# Side-chain substitutions in a minibinder against methyltransferase J

The target is ribosomal RNA small subunit methyltransferase J from Neisseria meningitidis serogroup B. The site is a patch of strands and loops with exposed nonpolar and aromatic side chains, accompanied by several lysines and arginines.

Target sequence: MTDILIDNTATETVRTLIRAFPLVPVSQPPEQGSYLLAEHDTVSLRLVGEKSSVIVDFASGAAQYRRTKGGGELIAKAVNHTAHPTVWDATAGLGRDSFVLASLGLAVTAFEQHPAVACLLSDGIRRALLNPETQNTAAHINLHFGNAAEQMPALVQTQGKPDIVYLDPMYPERRKSAAVKKEMTYFHRLVGEAQDEAALLHTARQTAKKRVVVKRPRLGEHLAGQDPAYQYTGKSTRFDVYLPYGTDKG

Starting binder, a three-helix design of 64 residues: SYEEVVDKIENVLFKYQKILGDEAPDIYEELFEEYEKLPINEENKEKLFEDFYKKIKKKLKEKL

Modelled complex:
């Protein structure tokens, strides 16, 4: 369970938002590990003993940099963005790739199963909706709290299949060695171990109508040891594309 | 089966991308758009998908 410290300055909006997640309110920081802090109009992730924090802020310069330098051209090509596909981001994390996809004008359904991460992302999307510079992009993102492999089959029954299922499992760990960012270090300490990759990929291939797109480190192994149909490779990042199984029959 | 045909398509695309670069997935996408416009149903989907695979193979070989 993730601890949340609610400061007296926290707005009613933030207090309402955090109630949607299974968080444990505390009166003081825990002795070790990580916790969420609600203060003023934001939720942040803190690590005991560390000075800096993680906040999802889509208007920041770092977010703009990721849209231009972090593989924006490759991700756009990997999803075939000019066809205006619907996208389900099954491993949304802090929402960096979901926001890039949304900035291309695509409708994005995002899944995040970790309550602390989902809370941070929900708060980031909320604040982005209030900012004129980001509100149109943020409006394209719909966040679901839960396990994507479990939720996607049910969501297909009510909404139909997406064109694209997008996956970025365990990616942050490899990136930190090239350019250290404190927020990624905190994120790794929070989320822990990877999910069952084979089950996630299998569900994704059964869900998507057109492509399953998997973000990898350039030199990373293929997800679940399965060779993709084709790849788009950049300087540090690679997108492996798998064809869907696409139907309830082979 | 359908999944067996998907695997065949993936193998062919993976092989030809090493030779043709992005032209291989571009050919696939053009042919997939045509495939999607067909009147696909439970009775004909396996045959239509197999025909689609054969078209992909043929088109890729023509670029060699």
């Amino acid at each position: 369970m993730t601890d949340i410290l609610i400061d007296n300055t926290a707005t009613e909006t933030v207090r309402t938002l955090i109630r949607a997640f299974p968080l444990v309110p505390v009166s003081q920081p825990p002795e070790q590990g990580s916790y969420l802090l609600a203060e003023h109009d934001t939720v942040s992730l803190r690590l005991v003993g560390e000075k800096s924090s993680v906040i999802v802020d889509f208007a920041s310069g770092a977010a703009q940099y990721r849209r231009t330098k972090g593989g924006g051209e490759l991700i756009a090509k990997a999803v075939n963005h000019t066809a205006h596909p619907t996208v389900w981001d099954a491993t949304a994390g802090l929402g960096r790739d979901s926001f890039v996809l949304a900035s291309l004008g695509l409708a994005v359904t995002a899944f995040e199963q970790h309550p602390a991460v989902a809370c941070l992302l929900s708060d980031g999307i909320r604040r982005a909706l209030l900012n004129p510079e980001t509100q149109n992009t943020a409006a394209h993102i719909n966040l679901h709290f839960g396990n994507a492999a479990e939720q996607m089959p049910a969501l297909v029954q009510t909404q139909g299949k997406p064109d694209i299922v997008y996956l970025d499992p365990m990616y942050p760990e490899r990136r930190k060695s090239a350019a250290v960012k404190k927020e990624m270090t905190y994120f790794h300490r929070l989320v822990g171990e990877a999910q069952d990759e084979a089950a996630l990929l299998h569900t994704a291939r059964q869900t998507a109508k057109k492509r399953v797109v998997v973000k990898r480190p350039r030199l990373g192994e293929h997800l679940a040891g399965q060779d993709p149909a084709y790849q788009y490779t950049g300087k540090s990042t690679r997108f492996d594309v798998y064809l869907p199984y696409g139907t309830d029959k082979g | 089966s359908y999944e067996e045909v998907v695997d065949k398509i993936e193998n062919v695309l993976f092989k030809y991308q090493k030779i043709l670069g992005d032209e291989a997935p571009d050919i696939y996408e053009e042919l997939f758009e045509e495939y999607e416009k067909l009147p696909i149903n439970e009775e004909n989907k396996e045959k239509l998908f197999e025909d689609f695979y054969k078209k992909i193979k043929k088109k890729l070989k023509e670029k060699l």

All structures and binding effects here are computed rather than measured, and may be mistaken. Each step alters the template, meaning the best design so far. Residues named with numbers up to 64 are the binder's, and all others are the target's.

## Step 1: V6A and E10F

Both positions lie in helix 1. Val6 rests against the target's Leu243 and Tyr245. Glu10 pairs with Arg205, touches Ala229 and Leu243, and hydrogen-bonds to the Leu243 backbone.

For this variant, the predicted strength of binding shrinks sharply, and no reliable binding mode emerges. Lost packing at position 6, or bulk replacing polar bonds at position 10, could be responsible.

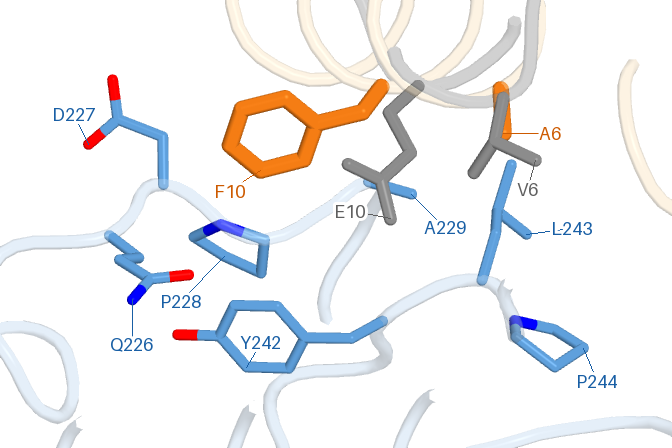
V6A and E10F, with old side chains gray, new ones orange, and target residues including Ala229 and Leu243 blue. Dashes in these pictures mark polar contacts in a single prediction; the text goes by what most predictions agree on, which may be fewer bonds.

## Step 2: Q17E and K57E

Gln17 in helix 1 lies against the target's Tyr230 and hydrogen-bonds to the Gln231 backbone. Lys57 in helix 3 makes no lasting target contact.

The predicted effect on affinity is severely detrimental, and the binder cannot be placed with confidence. Glutamate lacks glutamine's hydrogen-bond donor, which may matter against the backbone, although the charge reversal at position 57 could contribute.

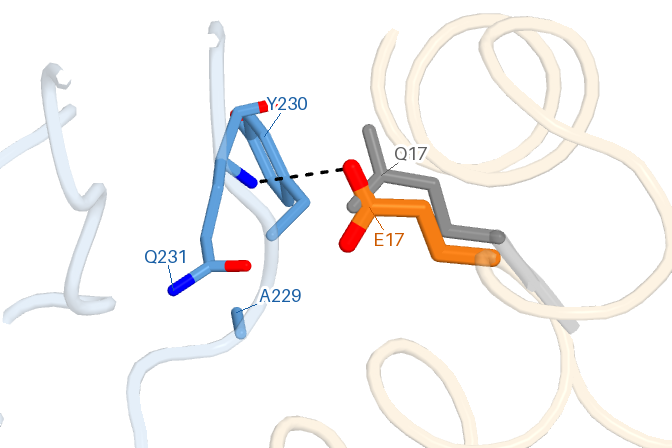
Q17E with target residues Ala229, Tyr230 and Gln231.

## Step 3: E3M and E10Y

Glu3, early in helix 1, leans on the target's Tyr245, while Glu10 engages Arg205, Ala229 and Leu243.

With these substitutions, modelled binding appears greatly diminished, with no dependable pose. An aromatic ring at position 10 is the feature shared with step 1, suggesting crowding, but neither step isolates it.

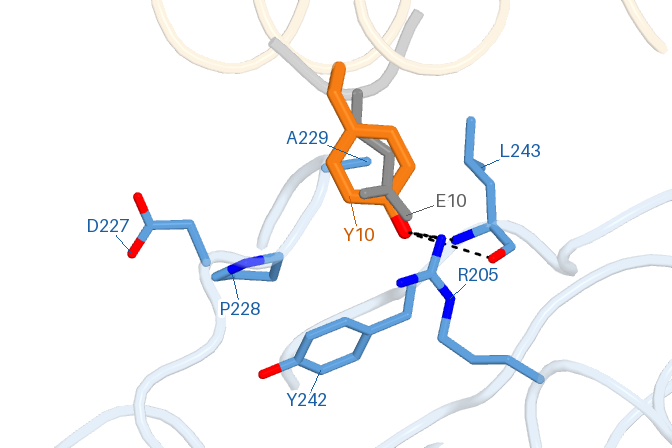
E10Y with target residues including Arg205, Ala229 and Leu243.

## Step 4: F32Y

Phe32 in helix 2 only grazes the target's Lys209 and Lys210.

F32Y leaves the design a stronger predicted binder. Tyr32 hydrogen-bonds to the Lys209 backbone, so the added hydroxyl probably anchors a ring that was already within reach. Elsewhere, Glu3 gains a hydrogen bond to His202 and Leu13 meets Leu243. This variant becomes the template.

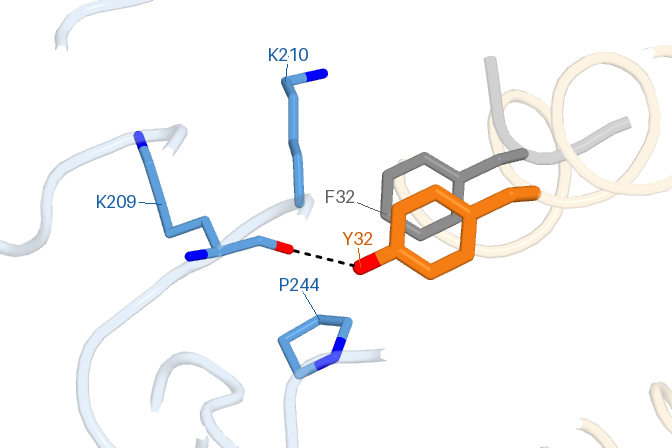
F32Y with target residues Lys209, Lys210 and Pro244.

## Step 5: F14Y

Phe14 in helix 1 contacts the target's His222, Asp227, Pro228, Ala229 and Gln231, and shares a main-chain hydrogen bond with Ala229.

F14Y is likely a wash for predicted affinity and is not kept. Tyr14 retains the main-chain bond and the packing against His222, Asp227 and Pro228. This hydroxyl finds no bonding partner on the target, which may be why it adds nothing.

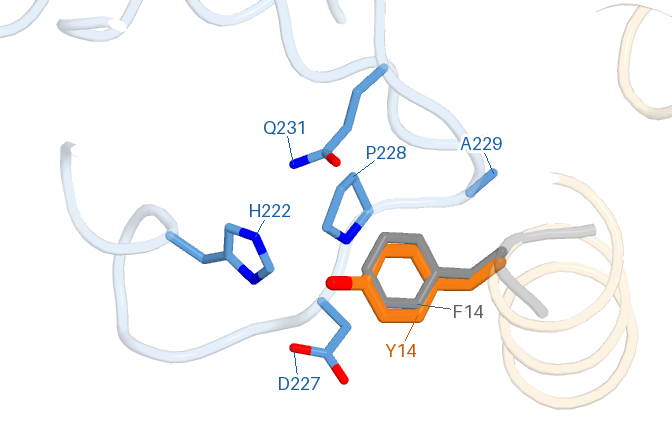
F14Y with target residues including His222, Pro228 and Ala229.

## Step 6: L13Y

Leu13 in helix 1 sits against the target's nonpolar Ala229 and Leu243.

The L13Y variant's computed affinity sinks far below the template's, and its placement is uncertain. A long, rigid side chain with a polar tip probably fits poorly where leucine sits.

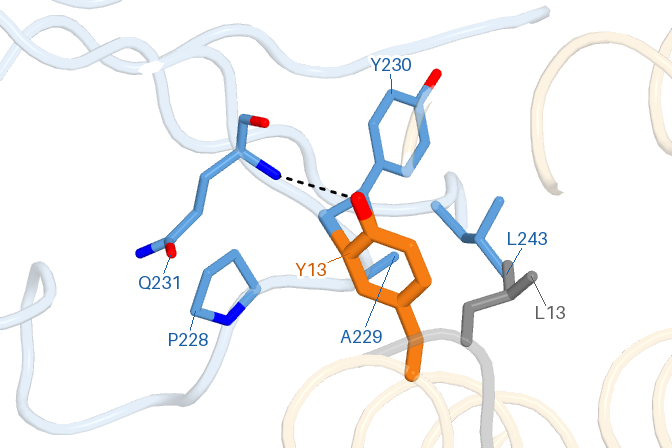
L13Y with target residues including Ala229, Tyr230 and Leu243.

## Step 7: V6A

Val6, which contacts the target's Leu243 and Tyr245, now changes alone.

For the V6A variant, the expected strength of binding drops steeply, with no convincing complex. Alanine suits a helix well, so lost nonpolar packing is the likelier cause. This substitution could by itself account for step 1.

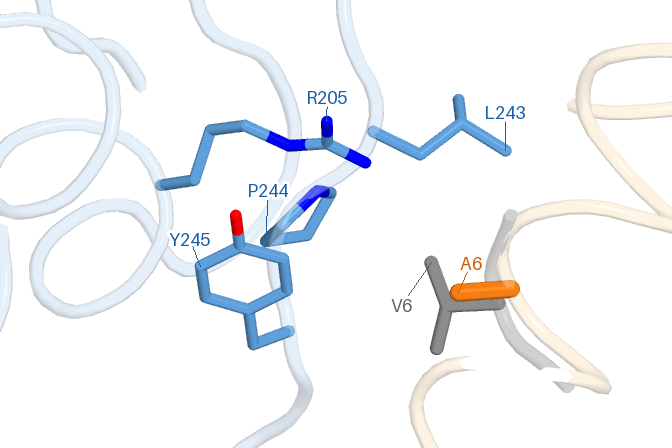
V6A with target residues including Leu243 and Tyr245.

## Step 8: N41R

Asn41, in the loop between helices 2 and 3, has no stable target partner.

The predicted effect on affinity is detrimental. Arg41 finds no partner either, while Val6 loses Leu243, Asp7 loses its hydrogen bond to Tyr245, and Glu36 approaches the like-charged Asp248. The contacts do not explain how the loop substitution produces these changes.

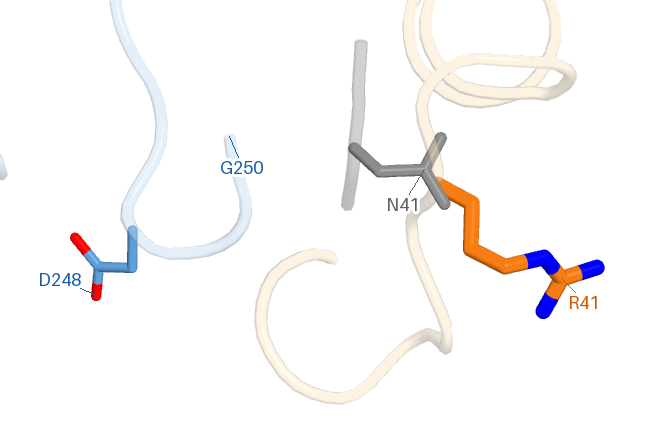
N41R with target residues Asp248 and Gly250.

## Step 9: E42Y

Glu42, in the same loop, just brushes the target's Lys249.

In the presence of E42Y, modelled binding appears unaffected, and the template stays. Tyr42 only skims Asp248. Glu36 gains a backbone hydrogen bond with Lys249 while Glu3 loses its bond to Gln206, perhaps an even trade.

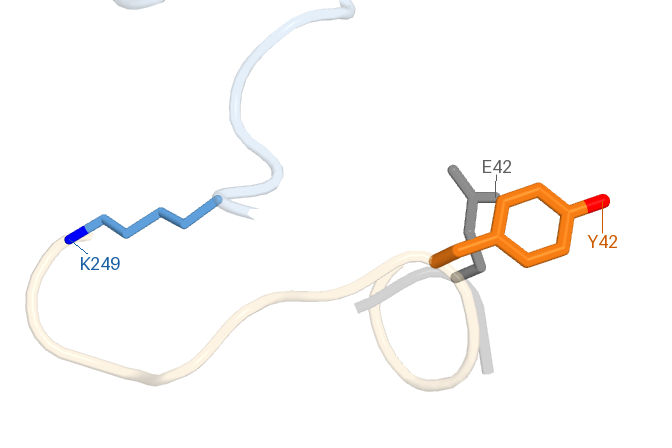
E42Y with target residue Lys249.

## Step 10: E3S and I40H

Glu3 hydrogen-bonds to the target's His202 and Gln206 and touches Tyr245. The loop residue Ile40 lightly meets the target's tail, Thr247 to Gly250.

The pair leaves the design a weaker predicted binder. His40 hydrogen-bonds to Asp248, but Ser3 holds no contact and Val6 loses Leu243 and Tyr245. Loosening the start of helix 1 seems to outweigh the new bond, though either substitution could be the cause.

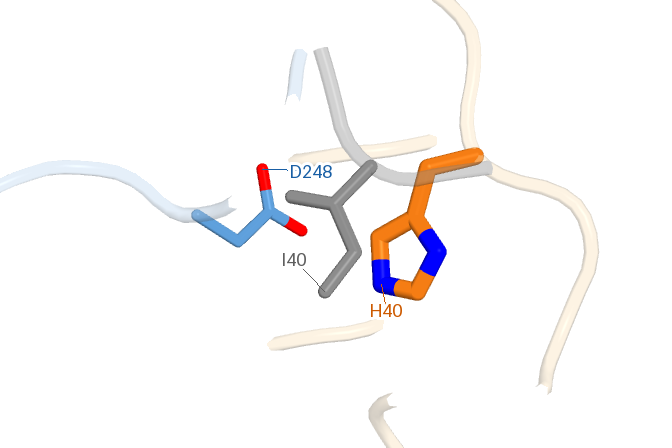
I40H with target residue Asp248, the old binder overlaid on the new pose.

## Step 11: E29L

Glu29 in helix 2 forms a salt bridge with the target's Arg211 and a hydrogen bond with Tyr230.

E29L is likely a slight improvement in predicted affinity and is carried forward. Leu29 lies against Arg211, and neighbouring packing appears: Pro25 on Tyr232, Tyr28 on Tyr230, and Tyr32 on Lys210. Better seating of helix 2 may just repay the lost polar bonds.

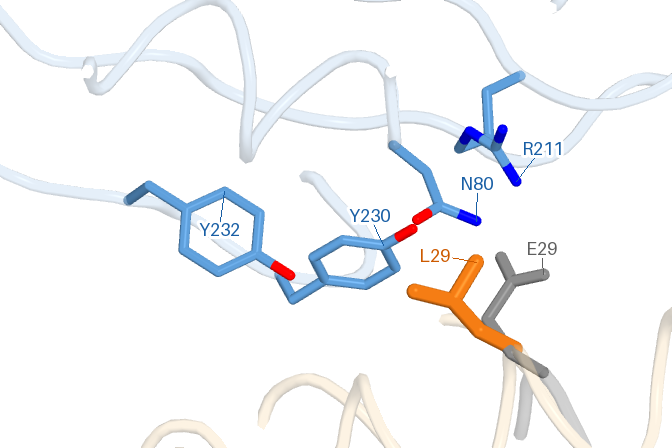
E29L with target residues Asn80, Arg211, Tyr230 and Tyr232.

## Step 12: D7E and E10S

In helix 1, Asp7 and Glu10 both pair with the target's Arg205. Asp7 also hydrogen-bonds to Tyr245, and Glu10 to the Leu243 backbone.

This variant's computed affinity rises above the template's, and both substitutions are kept. Glu7 preserves the bonds to Arg205 and Tyr245, Ser10 gives up the polar bonds but still touches Ala229 and Leu243, and Tyr2 gains a hydrogen bond to Thr247. One carboxylate may be enough for Arg205, with serine fitting more easily, but the credit cannot be divided.

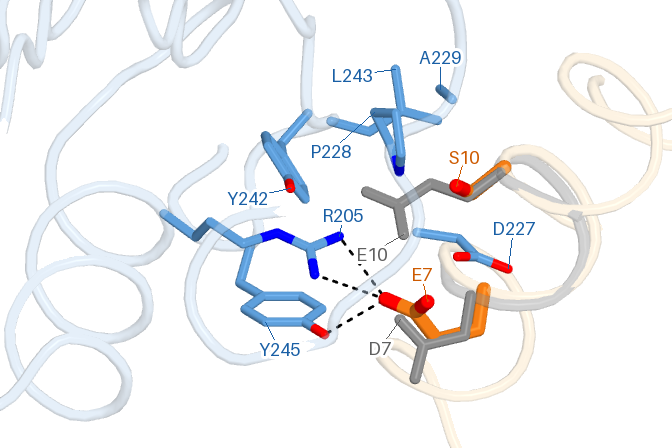
D7E and E10S with target residues including Arg205, Ala229, Leu243 and Tyr245.

## Step 13: F49G

Phe49 in helix 3 rests on the target's Thr247.

For the F49G variant, the predicted strength of binding shrinks. Gly49 makes no lasting contact, and the bonds from Tyr2 to Thr247 and Glu3 to Gln206 disappear. Besides removing the ring, glycine may destabilize the helix.

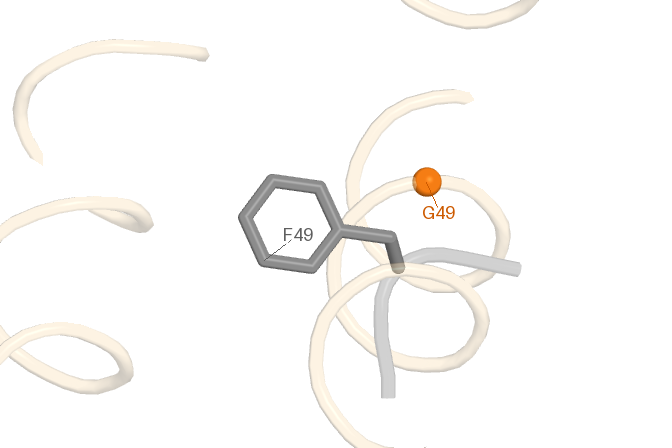
F49G, the old binder overlaid on the new pose, with no target residue near enough to draw.

## Step 14: I40A

Ile40 makes only glancing contact with the target's Thr247, Lys249 and Gly250.

The expected effect on affinity is strongly detrimental. Ala40 has no regular target partner and the binder shifts, with Tyr2 and Glu3 losing contacts while Gly21 gains a backbone hydrogen bond with Tyr230. Ile40's own contacts hardly explain so large a loss, so it may support the binder's shape.

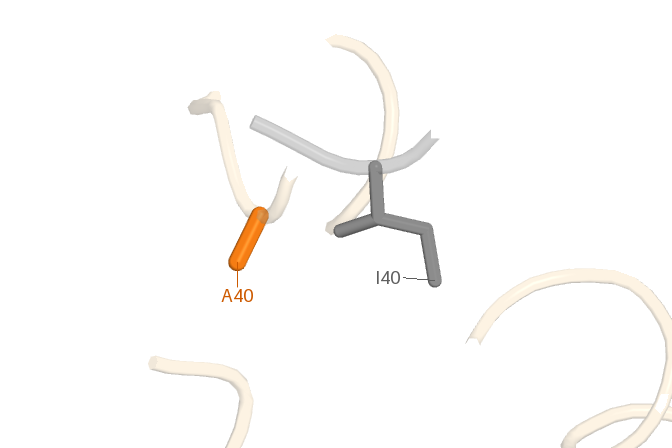
I40A, the old binder overlaid on the new pose, with no target residue in drawing range.

## Step 15: S10F and Q17N

Ser10 sits against the target's Ala229 and Leu243, while Gln17 meets Tyr230 and the Gln231 backbone.

With both substitutions, modelled binding appears greatly diminished, and no trustworthy pose results. Phenylalanine may be too large, or asparagine too short to reach the backbone.

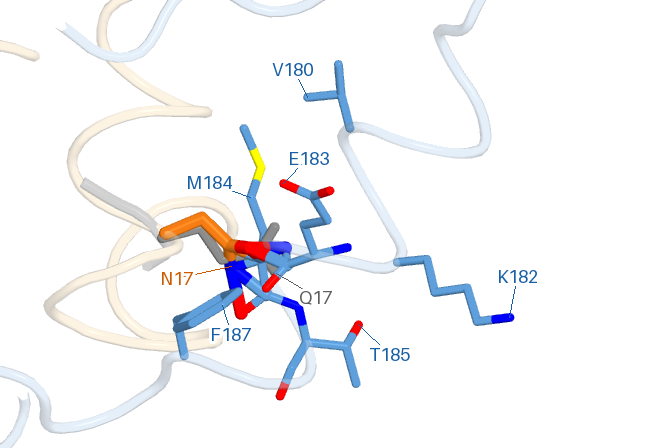
Q17N with target residues including Lys182 and Met184, the old binder overlaid on the new pose.

## Step 16: S10F

Ser10, next to the target's Ala229 and Leu243, now changes alone.

S10F leaves the design a far weaker predicted binder, again without a reliable placement. The ring is enough to account for step 15, leaving the effect of Q17N unresolved. Crowding at position 10 would also fit steps 1 and 3.

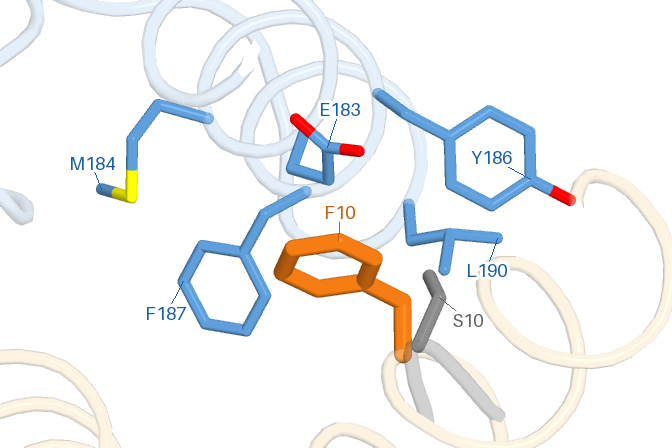
S10F with target residues including Met184 and Phe187, the old binder overlaid on the new pose.

## Step 17: E42Q and K45H

Neither Glu42 in the loop nor Lys45 in helix 3 consistently touches the target.

The pair is likely a wash for predicted affinity and is not adopted. Gln42 remains unengaged and His45 merely brushes Gly250, suggesting that both positions are peripheral.

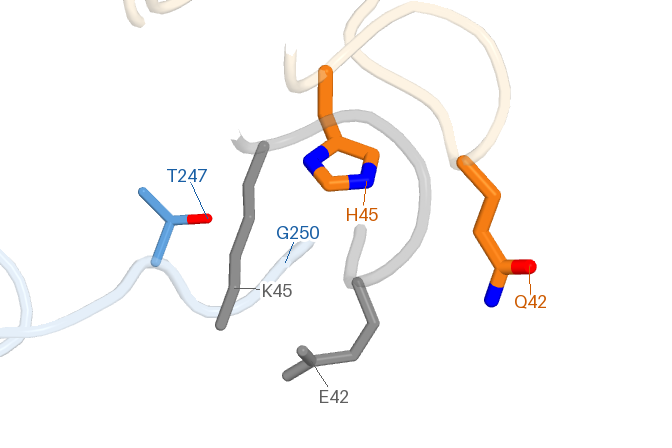
E42Q and K45H with target residues Thr247 and Gly250.

## The design with D7E, E10S, E29L and F32Y

The best design overall is the template from step 12. It is predicted to bind far better than the start, with a confidently modelled interface.

Final sequence: SYEEVVEKISNVLFKYQKILGDEAPDIYLELYEEYEKLPINEENKEKLFEDFYKKIKKKLKEKL

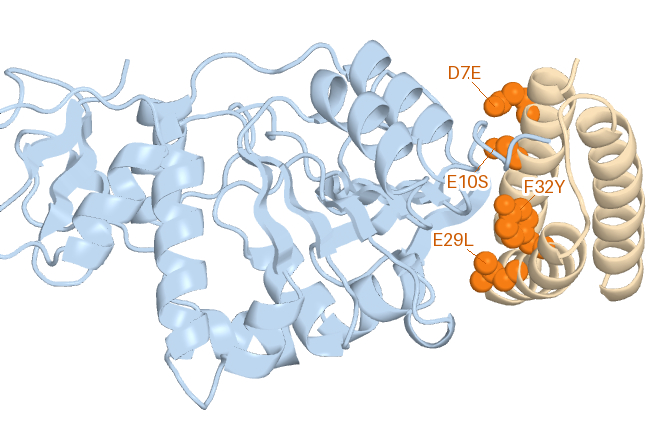
The whole final complex, target pale blue and binder pale orange, with side chains that differ from the start as orange spheres.

The predictions favor a closely fitted helix 1: valine at 6, serine at 10 and leucine at 13, over the target's Ala229, Leu243 and Tyr245. Alongside these go an acid at 7 for Arg205 and either phenylalanine or tyrosine at 14. Glu3 and Gln17 supply hydrogen bonds that seem worth keeping, although neither is varied alone.

On helix 2, they favor tyrosine at 32 to reach the Lys209 backbone and, slightly, leucine at 29 against Arg211. The binder's Asp22 and Glu36, never varied, pair with the target's Lys77 and Lys210.

Positions 42 and 45 tolerate the changes tried. The predictions argue against aromatic rings at 10, tyrosine at 13, arginine at 41, and trimming Val6, Ile40 or Phe49.